# Shaping an antibody against an ACT domain protein

The target was an amino acid-binding ACT domain protein from Oscillospiraceae: MTIKQLSIFVENKPGRMSDVTHTLKDGNINIRAITTADSSDFGILRLIVDDTDKAIECLKKADYLVKMTNVIAVTAEDKPGGMAAIMKTLYKANISVEYMYSAFLNPSDVTACLILRVDSNENAIEALTDAGFKLLSADDLAKF

The starting binder was an antibody Fv, made of heavy-chain and light-chain variable domains: VH: QITLKESGPTLVKPTQTLTLTCTFSGFNARTDYYHLSWIRQPPGKALEWLASIDDENDKYYNPSLKSRLTVTKDTSKNQVVLTMTNMDPVDTATYYCARFIPLKGMYWGQGTLVTVSS VL: DIQMTQSPSSLSTSVGDRVTITCRASQDISSLLAWYQQKPGKAPKLLIYDASKLQSGVASRFSGSGSGTDFTFTISSLQPEDVATYFCQQLSLDTHTFGQGTKLEIK

Co-folded model of the target and the binder:
Amino acid sequence: MTIKQLSIFVENKPGRMSDVTHTLKDGNINIRAITTADSSDFGILRLIVDDTDKAIECLKKADYLVKMTNVIAVTAEDKPGGMAAIMKTLYKANISVEYMYSAFLNPSDVTACLILRVDSNENAIEALTDAGFKLLSADDLAKF
Amino acid sequence: QITLKESGPTLVKPTQTLTLTCTFSGFNARTDYYHLSWIRQPPGKALEWLASIDDENDKYYNPSLKSRLTVTKDTSKNQVVLTMTNMDPVDTATYYCARFIPLKGMYWGQGTLVTVSS
Amino acid sequence: DIQMTQSPSSLSTSVGDRVTITCRASQDISSLLAWYQQKPGKAPKLLIYDASKLQSGVASRFSGSGSGTDFTFTISSLQPEDVATYFCQQLSLDTHTFGQGTKLEIK
């Protein structure tokens, strides 16, 4: 299963990320994970939010250029090496990780959640599931 | 500061399949964001967008031509490839590869003229 | 899909004159619009982005304005080197539509 990431293209100017987060706050949208990537001409703000459709609506009304991407949310058990086991599983399955970043989850039984953009979602889901890793749904991320 | 170069046949017969390659440099196809588009312009006529592909392998097609078009990429060679089936003399045009820069617009290759005739 | 309707299709005017070209989008595109100059046999050149922002290295006699569905491109004082075709483009990640172009000539 995959979840939806928003990619928001912003000018390379001070305060542009603050503007995006303010727009989401006004729309009553919670951010579950965030990372940035930059180019010489623009920045990319990557977000996992609690309500993707509402967020897209709010961002488009504010004149942001927004793209949706299907990504994988995977958790590791609360033990040493859990994240390394995820990377090893993907490596053994010959799956390329284009980028990754962390999400903050409820501090209950889960210690880490990794957001993954991979070259094949289908193959990665199969490999991770066969290795016993828990994949999170959009509903799971919305509960926080 | 990217370079884009279109390559492929300059003459194609009706009904044949056209394959065009855009070779690019100035960014890394494996790790960098990019969005590359194919646009054509018949002599003396308006520009027509054909297809696009981005760094995440998302593909976009002009709906009126979608059944005839395939866009793919080869990241190891820094290439994007357009295939257009069932060529007809009306498809005679200059074909451009262009890089779309979000929030800004397109930076264009020099184009390649493709003539479709017997 | 979003259509761009550009007018006029051609324009003949004198050196020093003010030139105005318009584009209308079939849907609200906010300010996500670019203007290009294309000389015969050449690839298009970006002049204006985000409806009104001047691309680096472009002469200040070129300008753009508008938002929503109605956009205007202006040359404040036409120069001989400005003879070209001009067109707009709506800026979208998943589709790219162009105006049909305005051929600009000098009387």
């Amino acid at each position: 299963m995959t979840i939806k990431q928003l990619s928001i293209f912003v000018e390379n100017k001070p305060g542009r990320m603050s503007d995006v987060t303010h727009t989401l706050k006004d729309g009553n949208i919670n951010i579950r994970a965030i990372t940035t990537a930059d180019s010489s001409d623009f920045g990319i703000l990557r977000l996992i939010v609690d309500d993707t459709d509402k967020a897209i609506e709010c961002l488009k009304k504010a004149d942001y250029l927004v793209k949706m991407t299907n990504v994988i949310a995977v958790t590791a058990e609360d033990k040493p090496g859990g994240m390394a086991a995820i990377m090893k599983t993907l490596y053994k399955a010959n799956i390329s990780v284009e980028y990754m970043y962390s999400a903050f989850l409820n501090p209950s039984d889960v210690t880490a959640c990794l957001i993954l953009r991979v070259d094949s979602n289908e193959n990665a889901i199969e490999a991770l599931t066969d290795a016993g890793f828990k994949l999170l749904s959009a509903d799971d991320l919305a509960k926080f | 500061q990217i370079t884009l170069k279109e390559s492929g046949p300059t003459l194609v017969k009706p009904t044949q399949t056209l394959t065009l390659t855009c070779t690019f440099s100035g960014f890394n196809a494996r790790t960098d964001y990019y969005h590359l588009s194919w646009i054509r312009q018949p002599p003396g006529k308006a520009l027509e967008w054909l297809a696009s592909i981005d760094d995440e392998n998302d593909k976009y097609y002009n709906p009126s031509l979608k059944s005839r078009l395939t866009v793919t990429k080869d990241t190891s060679k820094n290439q994007v490839v357009l295939t257009m089936t069932n060529m007809d003399p009306v498809d005679t045009a200059t074909y451009y590869c262009a890089r779309f820069i979000p929030l800004k617009g397109m930076y264009w290759g020099q184009g390649t003229l493709v003539t479709v005739s017997s | 899909d979003i259509q761009m309707t550009q007018s006029p299709s051609s324009l003949s005017t004198s050196v020093g004159d003010r030139v105005t070209i318009t584009c209308r989008a079939s849907q609200d595109i906010s300010s996500l619009l670019a203007w290009y100059q294309q000389k015969p046999g050449k690839a298009p050149k970006l002049l204006i982005y985000d409806a009104s922002k001047l691309q680096s290295g472009v002469a200040s006699r070129f300008s753009g304005s508008g938002s929503g569905t109605d956009f205007t491109f202006t040359i404040s004082s036409l120069q001989p080197e400005d003879v070209a075709t001009y067109f707009c483009q709506q800026l979208s990640l998943d589709t790219h539509t162009f105006g049909q172009g305005t051929k600009l000539e000098i009387k």

The site lay mostly on the target's strands and neighboring loops. Target Phe9, Phe42, Ile44 and Leu65 offered a nonpolar surface, accompanied by basic Arg46, Lys67 and Arg117 and acidic Glu11, Asp41, Asp63 and Glu98. Numbering runs sequentially along each chain and follows no antibody scheme.

All structures and binding changes here were computed, not measured.

## Trial 1: Light-chain Ser30→Thr and Leu93→Asp

In the starting design, light-chain Ser30 hydrogen-bonded to target Asp63, while Leu93 rested against target Phe9, Leu65 and Lys67. With both replaced, computed binding went down. Thr30 stayed against Asp63 without the hydrogen bond, and Asp93 found no lasting partner. An acid may be unwelcome beside this nonpolar patch, though either replacement could have been responsible.

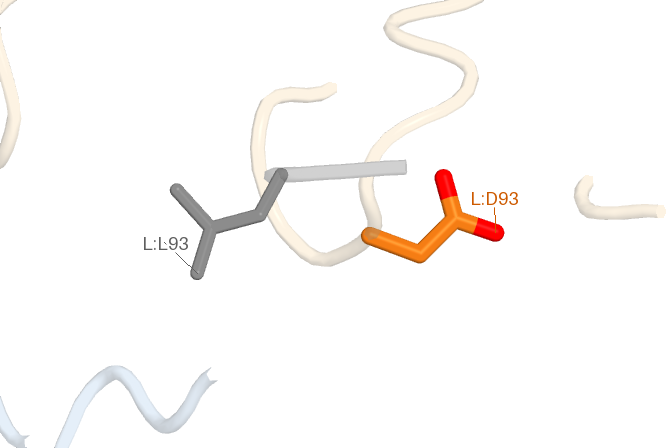
Light-chain Leu93→Asp, with the old binder overlaid on the new pose; old side chains are gray, new ones orange and target residues blue, though none is near enough to appear here. Throughout, dashed lines are the polar contacts of just the one model drawn; the text counts only contacts that most of the models share.

## Trial 2: Heavy-chain Arg30→Lys

Heavy-chain Arg30 only grazed target Glu98. Lysine left computed binding about the same and was not kept. It grazed the same residue, suggesting that the shape of this peripheral positive side chain mattered little.

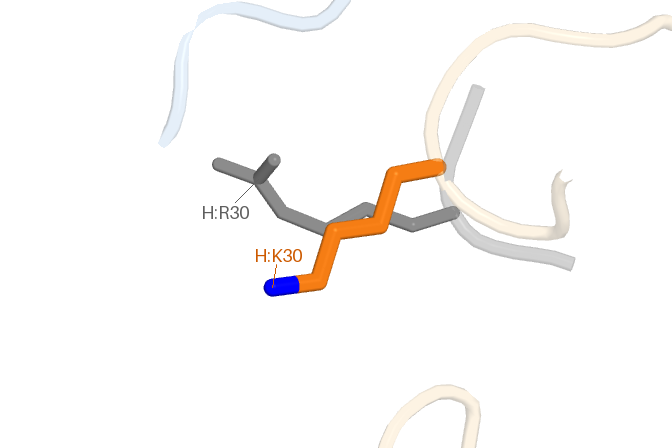
Heavy-chain Arg30→Lys, with no target residue close enough to draw.

## Trial 3: Heavy-chain Arg30→Ser and Asp54→Lys

Heavy-chain Arg30 was replaced again, along with Asp54, which formed a salt bridge with target Lys67. The pair was predicted to diminish binding greatly. The antibody could no longer be placed reliably, so its new contacts were unknown. Repulsion between the new lysine and Lys67 is a plausible cause, although that replacement was not tested alone.

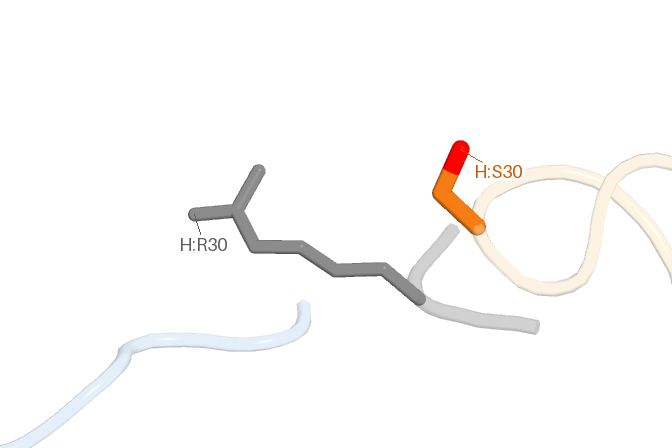
Heavy-chain Arg30→Ser, overlaid on the earlier design's pose, with no target residue in drawing range.

## Trial 4: Heavy-chain Asp55→Ser

Heavy-chain Asp55, in the CDR-H2 loop, had no persistent contact with the target. Serine was predicted to boost binding, and this became the best design so far. Ser55 merely brushed target Glu98, so the gain may have come from removing a negative charge near that acid, in a loop already crowded with acids.

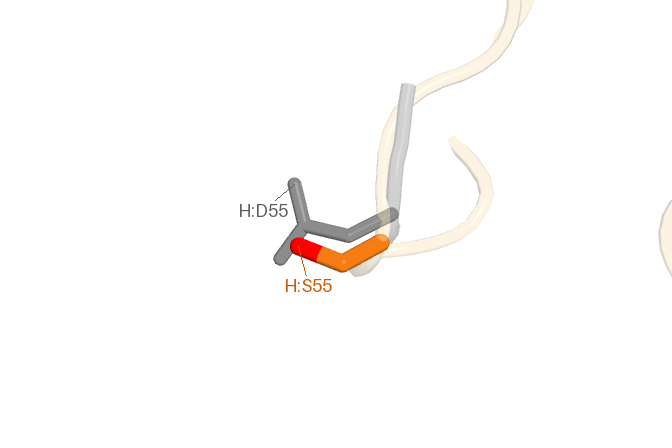
Heavy-chain Asp55→Ser, with no target residue near enough to show.

## Trial 5: Heavy-chain Glu56→Asp

Heavy-chain Glu56 formed salt bridges with target Arg46 and Lys67, and hydrogen bonds with Thr69, Tyr99 and, through a backbone contact, Arg117. Computed binding went up with aspartate, which was carried forward alongside Ser55.

Asp56 bridged to Lys67 and Arg117, kept the Tyr99 and backbone hydrogen bonds, and lay against Thr69. One methylene shorter, it probably fitted the same charge more comfortably into this polar cluster.

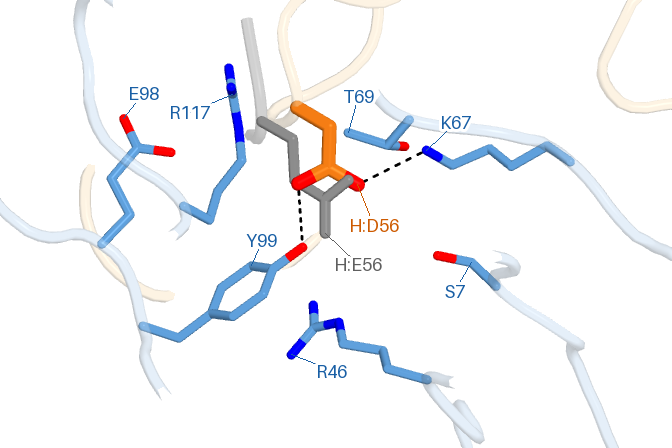
Heavy-chain Glu56→Asp among target Arg46, Lys67, Thr69, Tyr99 and Arg117.

## Trial 6: Heavy-chain Leu103→Asn

In CDR-H3, heavy-chain Leu103 nestled against target Val10, Glu11 and Leu65. Asparagine was expected to hurt binding. It only skimmed that surface, and heavy-chain Asp56 lost its salt bridge to target Arg117. Though similar to leucine in size, a polar amide was probably a poor match for the greasy side chains here.

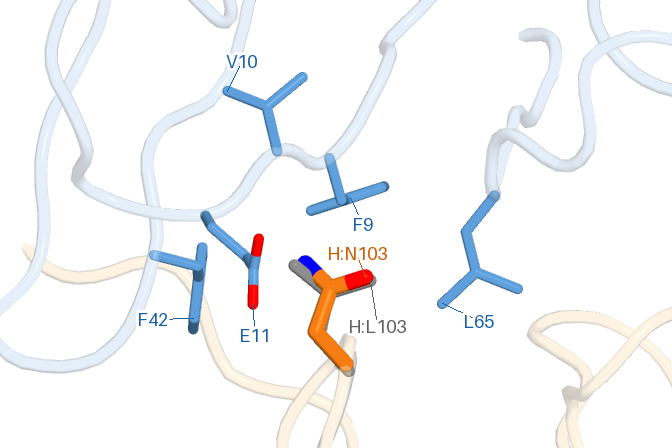
Heavy-chain Leu103→Asn beside target Phe9, Val10, Glu11, Phe42 and Leu65.

## Trial 7: Heavy-chain Pro102→Arg

Heavy-chain Pro102 sat against target Phe9 and Phe42. Computed binding fell sharply with arginine. The new side chain still touched both and reached Leu65, but contacts shifted elsewhere, with heavy-chain Asp56 trading its salt bridge to target Arg117 for one to Arg46. Proline's compact, rigid ring may have both suited the aromatic surface and held the loop in shape.

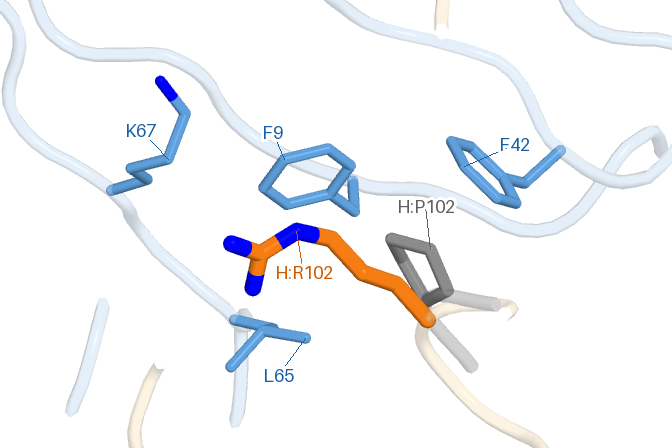
Heavy-chain Pro102→Arg with target Phe9, Phe42, Leu65 and Lys67.

## Trial 8: Heavy-chain Lys104→Arg

Heavy-chain Lys104 made a salt bridge with target Asp41. Arginine made no appreciable difference to predicted binding, so lysine stayed. The bridge survived the swap, suggesting that either positive side chain could serve.

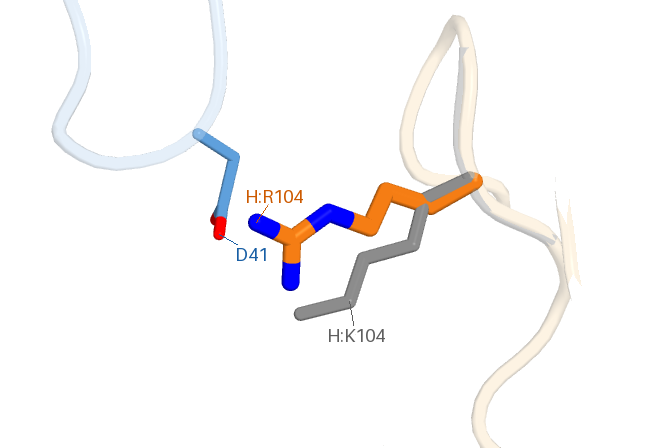
Heavy-chain Lys104→Arg beside target Asp41.

## Trial 9: Heavy-chain Asp56→Glu and light-chain Gln55→Glu

Heavy-chain Asp56 bridged to target Lys67 and Arg117, whereas light-chain Gln55 had no regular partner on the target. Together, the replacements were predicted to diminish binding. Glu56 returned to bridging Arg46 and Lys67, and light-chain Glu55 remained unengaged. This agreed with the preference for the shorter acid in trial 5, though the added light-chain charge may have contributed.

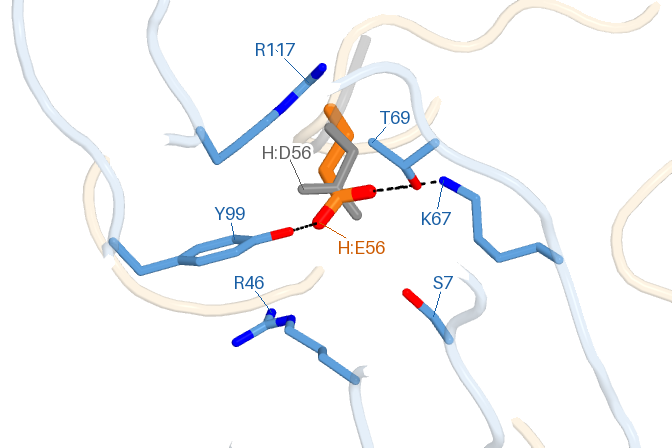
Heavy-chain Asp56→Glu among target Arg46, Lys67, Thr69, Tyr99 and Arg117.

## Trial 10: Heavy-chain His35→Arg and light-chain Leu32→Phe

Neither heavy-chain His35 nor light-chain Leu32 touched the target consistently. Computed binding went up, and both replacements joined the best design so far.

Phe32 settled against target Asp63, Tyr64 and Leu65, while Arg35 made no stable contact. Heavy-chain Asp56 lost its salt bridge to target Arg117, which was apparently dispensable. The larger ring reaching the target loop is the visible explanation, but an indirect effect of Arg35 cannot be excluded.

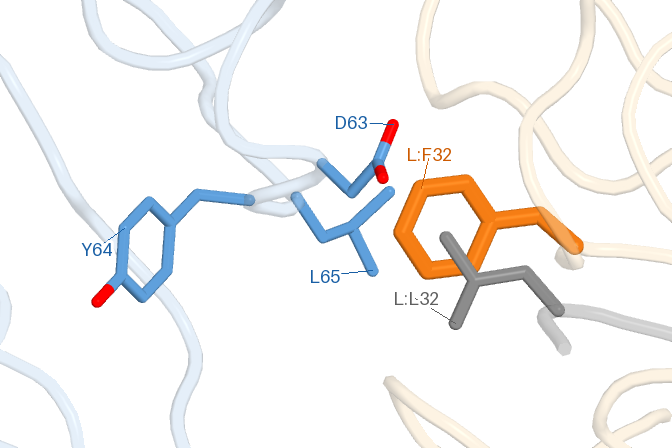
Light-chain Leu32→Phe with target Asp63, Tyr64 and Leu65.

## Trial 11: Heavy-chain Asp54→Gln and Pro102→Val

Heavy-chain Asp54 paired with target Lys67, and Pro102 lay on target Phe9 and Phe42. Replacing both was expected to hurt binding badly. Valine retained the aromatic contacts, but Gln54 hardly reached Lys67, and heavy-chain Asp56 also lost its bridge to that lysine. Weaker charge pairing, a looser CDR-H3 or both could explain the drop.

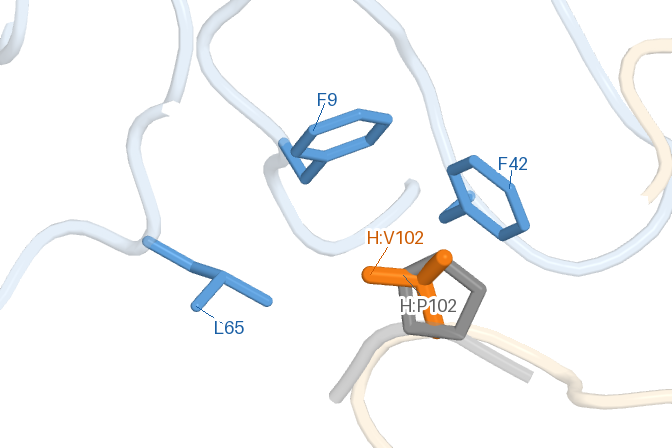
Heavy-chain Pro102→Val beside target Phe9, Phe42 and Leu65.

## Trial 12: Heavy-chain Asp58→Trp

Heavy-chain Asp58 formed a salt bridge with target Lys67 and a hydrogen bond with Thr69. Tryptophan sent computed binding steeply down. It gave up both interactions and leaned on target Met68, while heavy-chain Asp56 regained its bridge to target Arg117 but lost its bond to Tyr99. Bulk seemingly could not substitute for a well-placed acid.

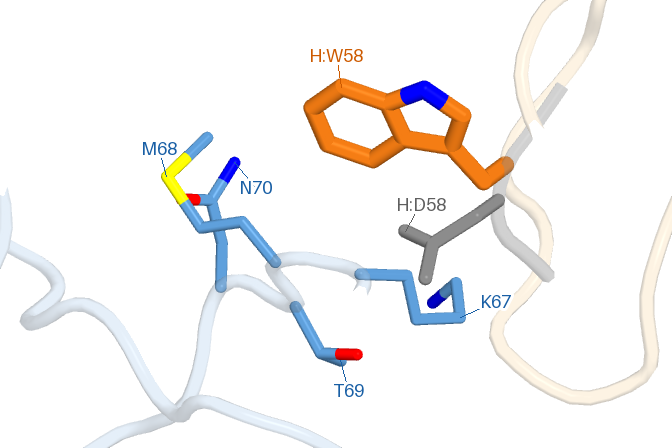
Heavy-chain Asp58→Trp with target Lys67, Met68, Thr69 and Asn70.

## Trial 13: Light-chain Ser30→Arg

Light-chain Ser30 hydrogen-bonded to target Asp63. Predicted binding held roughly level with arginine, which was not adopted. Arg30 bonded to the backbone of target Lys60 and Tyr64, but light-chain Leu93 came away from target Phe9, Leu65 and Lys67. The gains and losses may have cancelled.

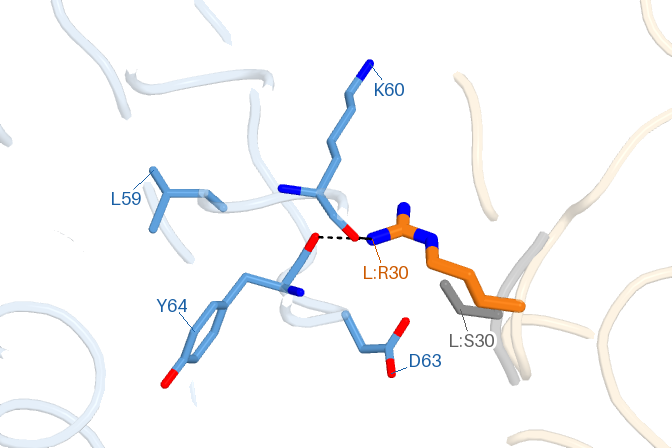
Light-chain Ser30→Arg near target Leu59, Lys60, Asp63 and Tyr64.

## Trial 14: Heavy-chain Tyr33→Met

Heavy-chain Tyr33, in CDR-H1, pressed against target Phe9, Phe42, Ile44 and Lys67. Methionine was predicted to diminish binding. It held none of these contacts, although neighboring heavy-chain Tyr34 now met Phe42. A broad aromatic ring probably covered this patch better than a slim, flexible chain.

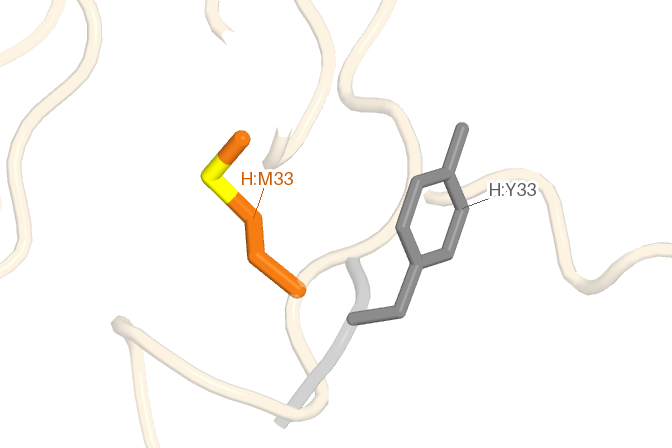
Heavy-chain Tyr33→Met, with the old binder overlaid on the new pose and no target residue close enough to draw.

## Trial 15: Heavy-chain Ser55→Gly and Tyr60→Met

Heavy-chain Ser55 brushed target Glu98, and Tyr60 lightly touched target Lys67 and Met68. Computed binding went far down. Gly55 grazed target Arg117, Met60 had no lasting contact, and heavy-chain Asp56 and Asp58 lost their hydrogen bonds to target Tyr99 and Thr69, respectively. New bonds from heavy-chain Asp32 to target Arg46 and Tyr99 did not compensate. Glycine's flexibility or the missing ring may have unsettled CDR-H2.

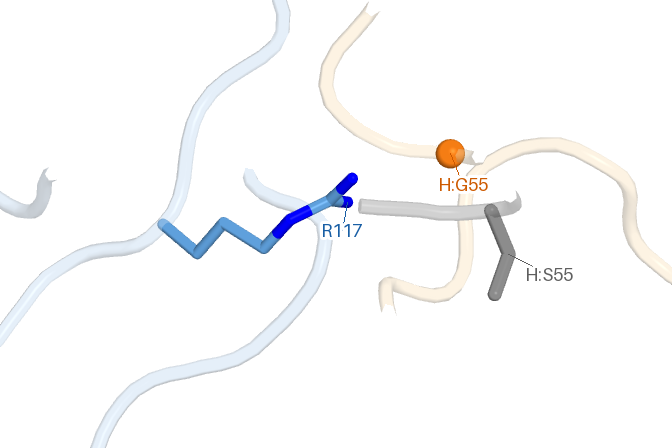
Heavy-chain Ser55→Gly beside target Arg117.

## Trial 16: Light-chain Leu93→Arg

Light-chain Leu93 lay against target Phe9, Leu65, Val66 and Lys67. Arginine was expected neither to help nor to hurt much, and leucine stayed. Arg93 made no sustained contact, so the contacts alone do not explain the tolerance. The result suggests that trial 1 suffered from something beyond the loss of leucine.

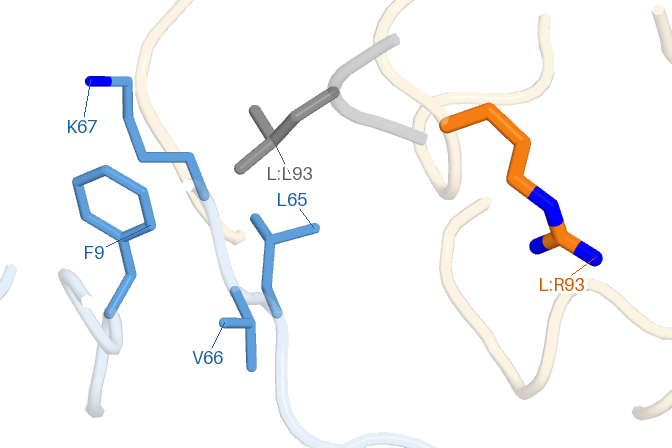
Light-chain Leu93→Arg with target Phe9, Leu65, Val66 and Lys67.

## Trial 17: Heavy-chain Asp56→Ser and light-chain Leu91→Ile

Heavy-chain Asp56 bridged to target Lys67 and hydrogen-bonded with Tyr99 and Arg117, while light-chain Leu91 just reached target Leu65. A large drop in computed binding followed their replacement. Ser56 kept only faint contacts, heavy-chain Asp58 let go of target Thr69, and Ile91 still skimmed Leu65. Losing the acid is the likelier cause, though the replacements were not separated.

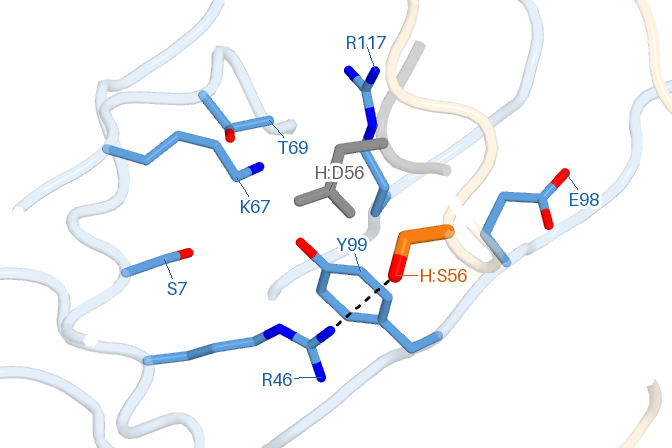
Heavy-chain Asp56→Ser among target Lys67, Thr69, Glu98, Tyr99 and Arg117.

## What this target wants from a binder

The best design overall came from trial 10 and was predicted to bind far better than the start. It carried heavy-chain His35→Arg, Asp55→Ser and Glu56→Asp, plus light-chain Leu32→Phe.

Its sequence was: VH: QITLKESGPTLVKPTQTLTLTCTFSGFNARTDYYRLSWIRQPPGKALEWLASIDSDNDKYYNPSLKSRLTVTKDTSKNQVVLTMTNMDPVDTATYYCARFIPLKGMYWGQGTLVTVSS VL: DIQMTQSPSSLSTSVGDRVTITCRASQDISSFLAWYQQKPGKAPKLLIYDASKLQSGVASRFSGSGSGTDFTFTISSLQPEDVATYFCQQLSLDTHTFGQGTKLEIK

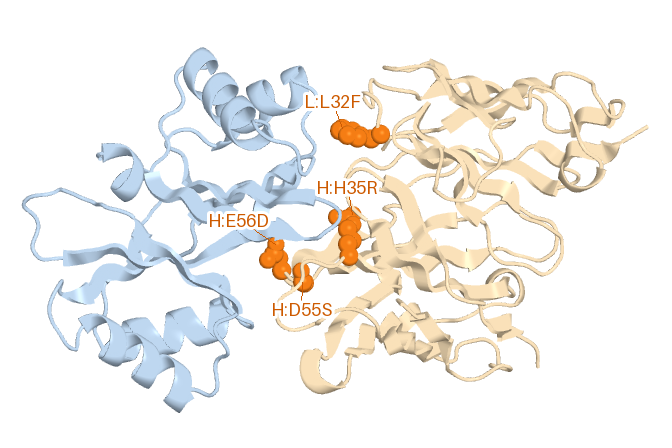
The final complex, with the target pale blue, the binder pale orange and side chains that differ from the start as orange spheres.

The predictions favor acids at heavy-chain 54, 56 and 58, gathered around target Lys67, with aspartate preferred to glutamate at 56. At heavy-chain 55, near target Glu98, they favor serine over another acid.

Across target Phe9, Phe42, Ile44 and Leu65, they favor aromatic Tyr33, rigid Pro102 and nonpolar Leu103 on the heavy chain. Light-chain Phe32 extended that coverage to the target's Asp63–Leu65 loop, though its predicted benefit was seen only together with heavy-chain Arg35. Either lysine or arginine suited heavy-chain 104 opposite target Asp41, and light-chain 30 and 93 each tolerated arginine.

The predictions argue against neutralizing or reversing the acids around Lys67, putting polar or charged side chains at heavy-chain 102 and 103, and assuming that CDR-H2 residues with little target contact can be changed freely.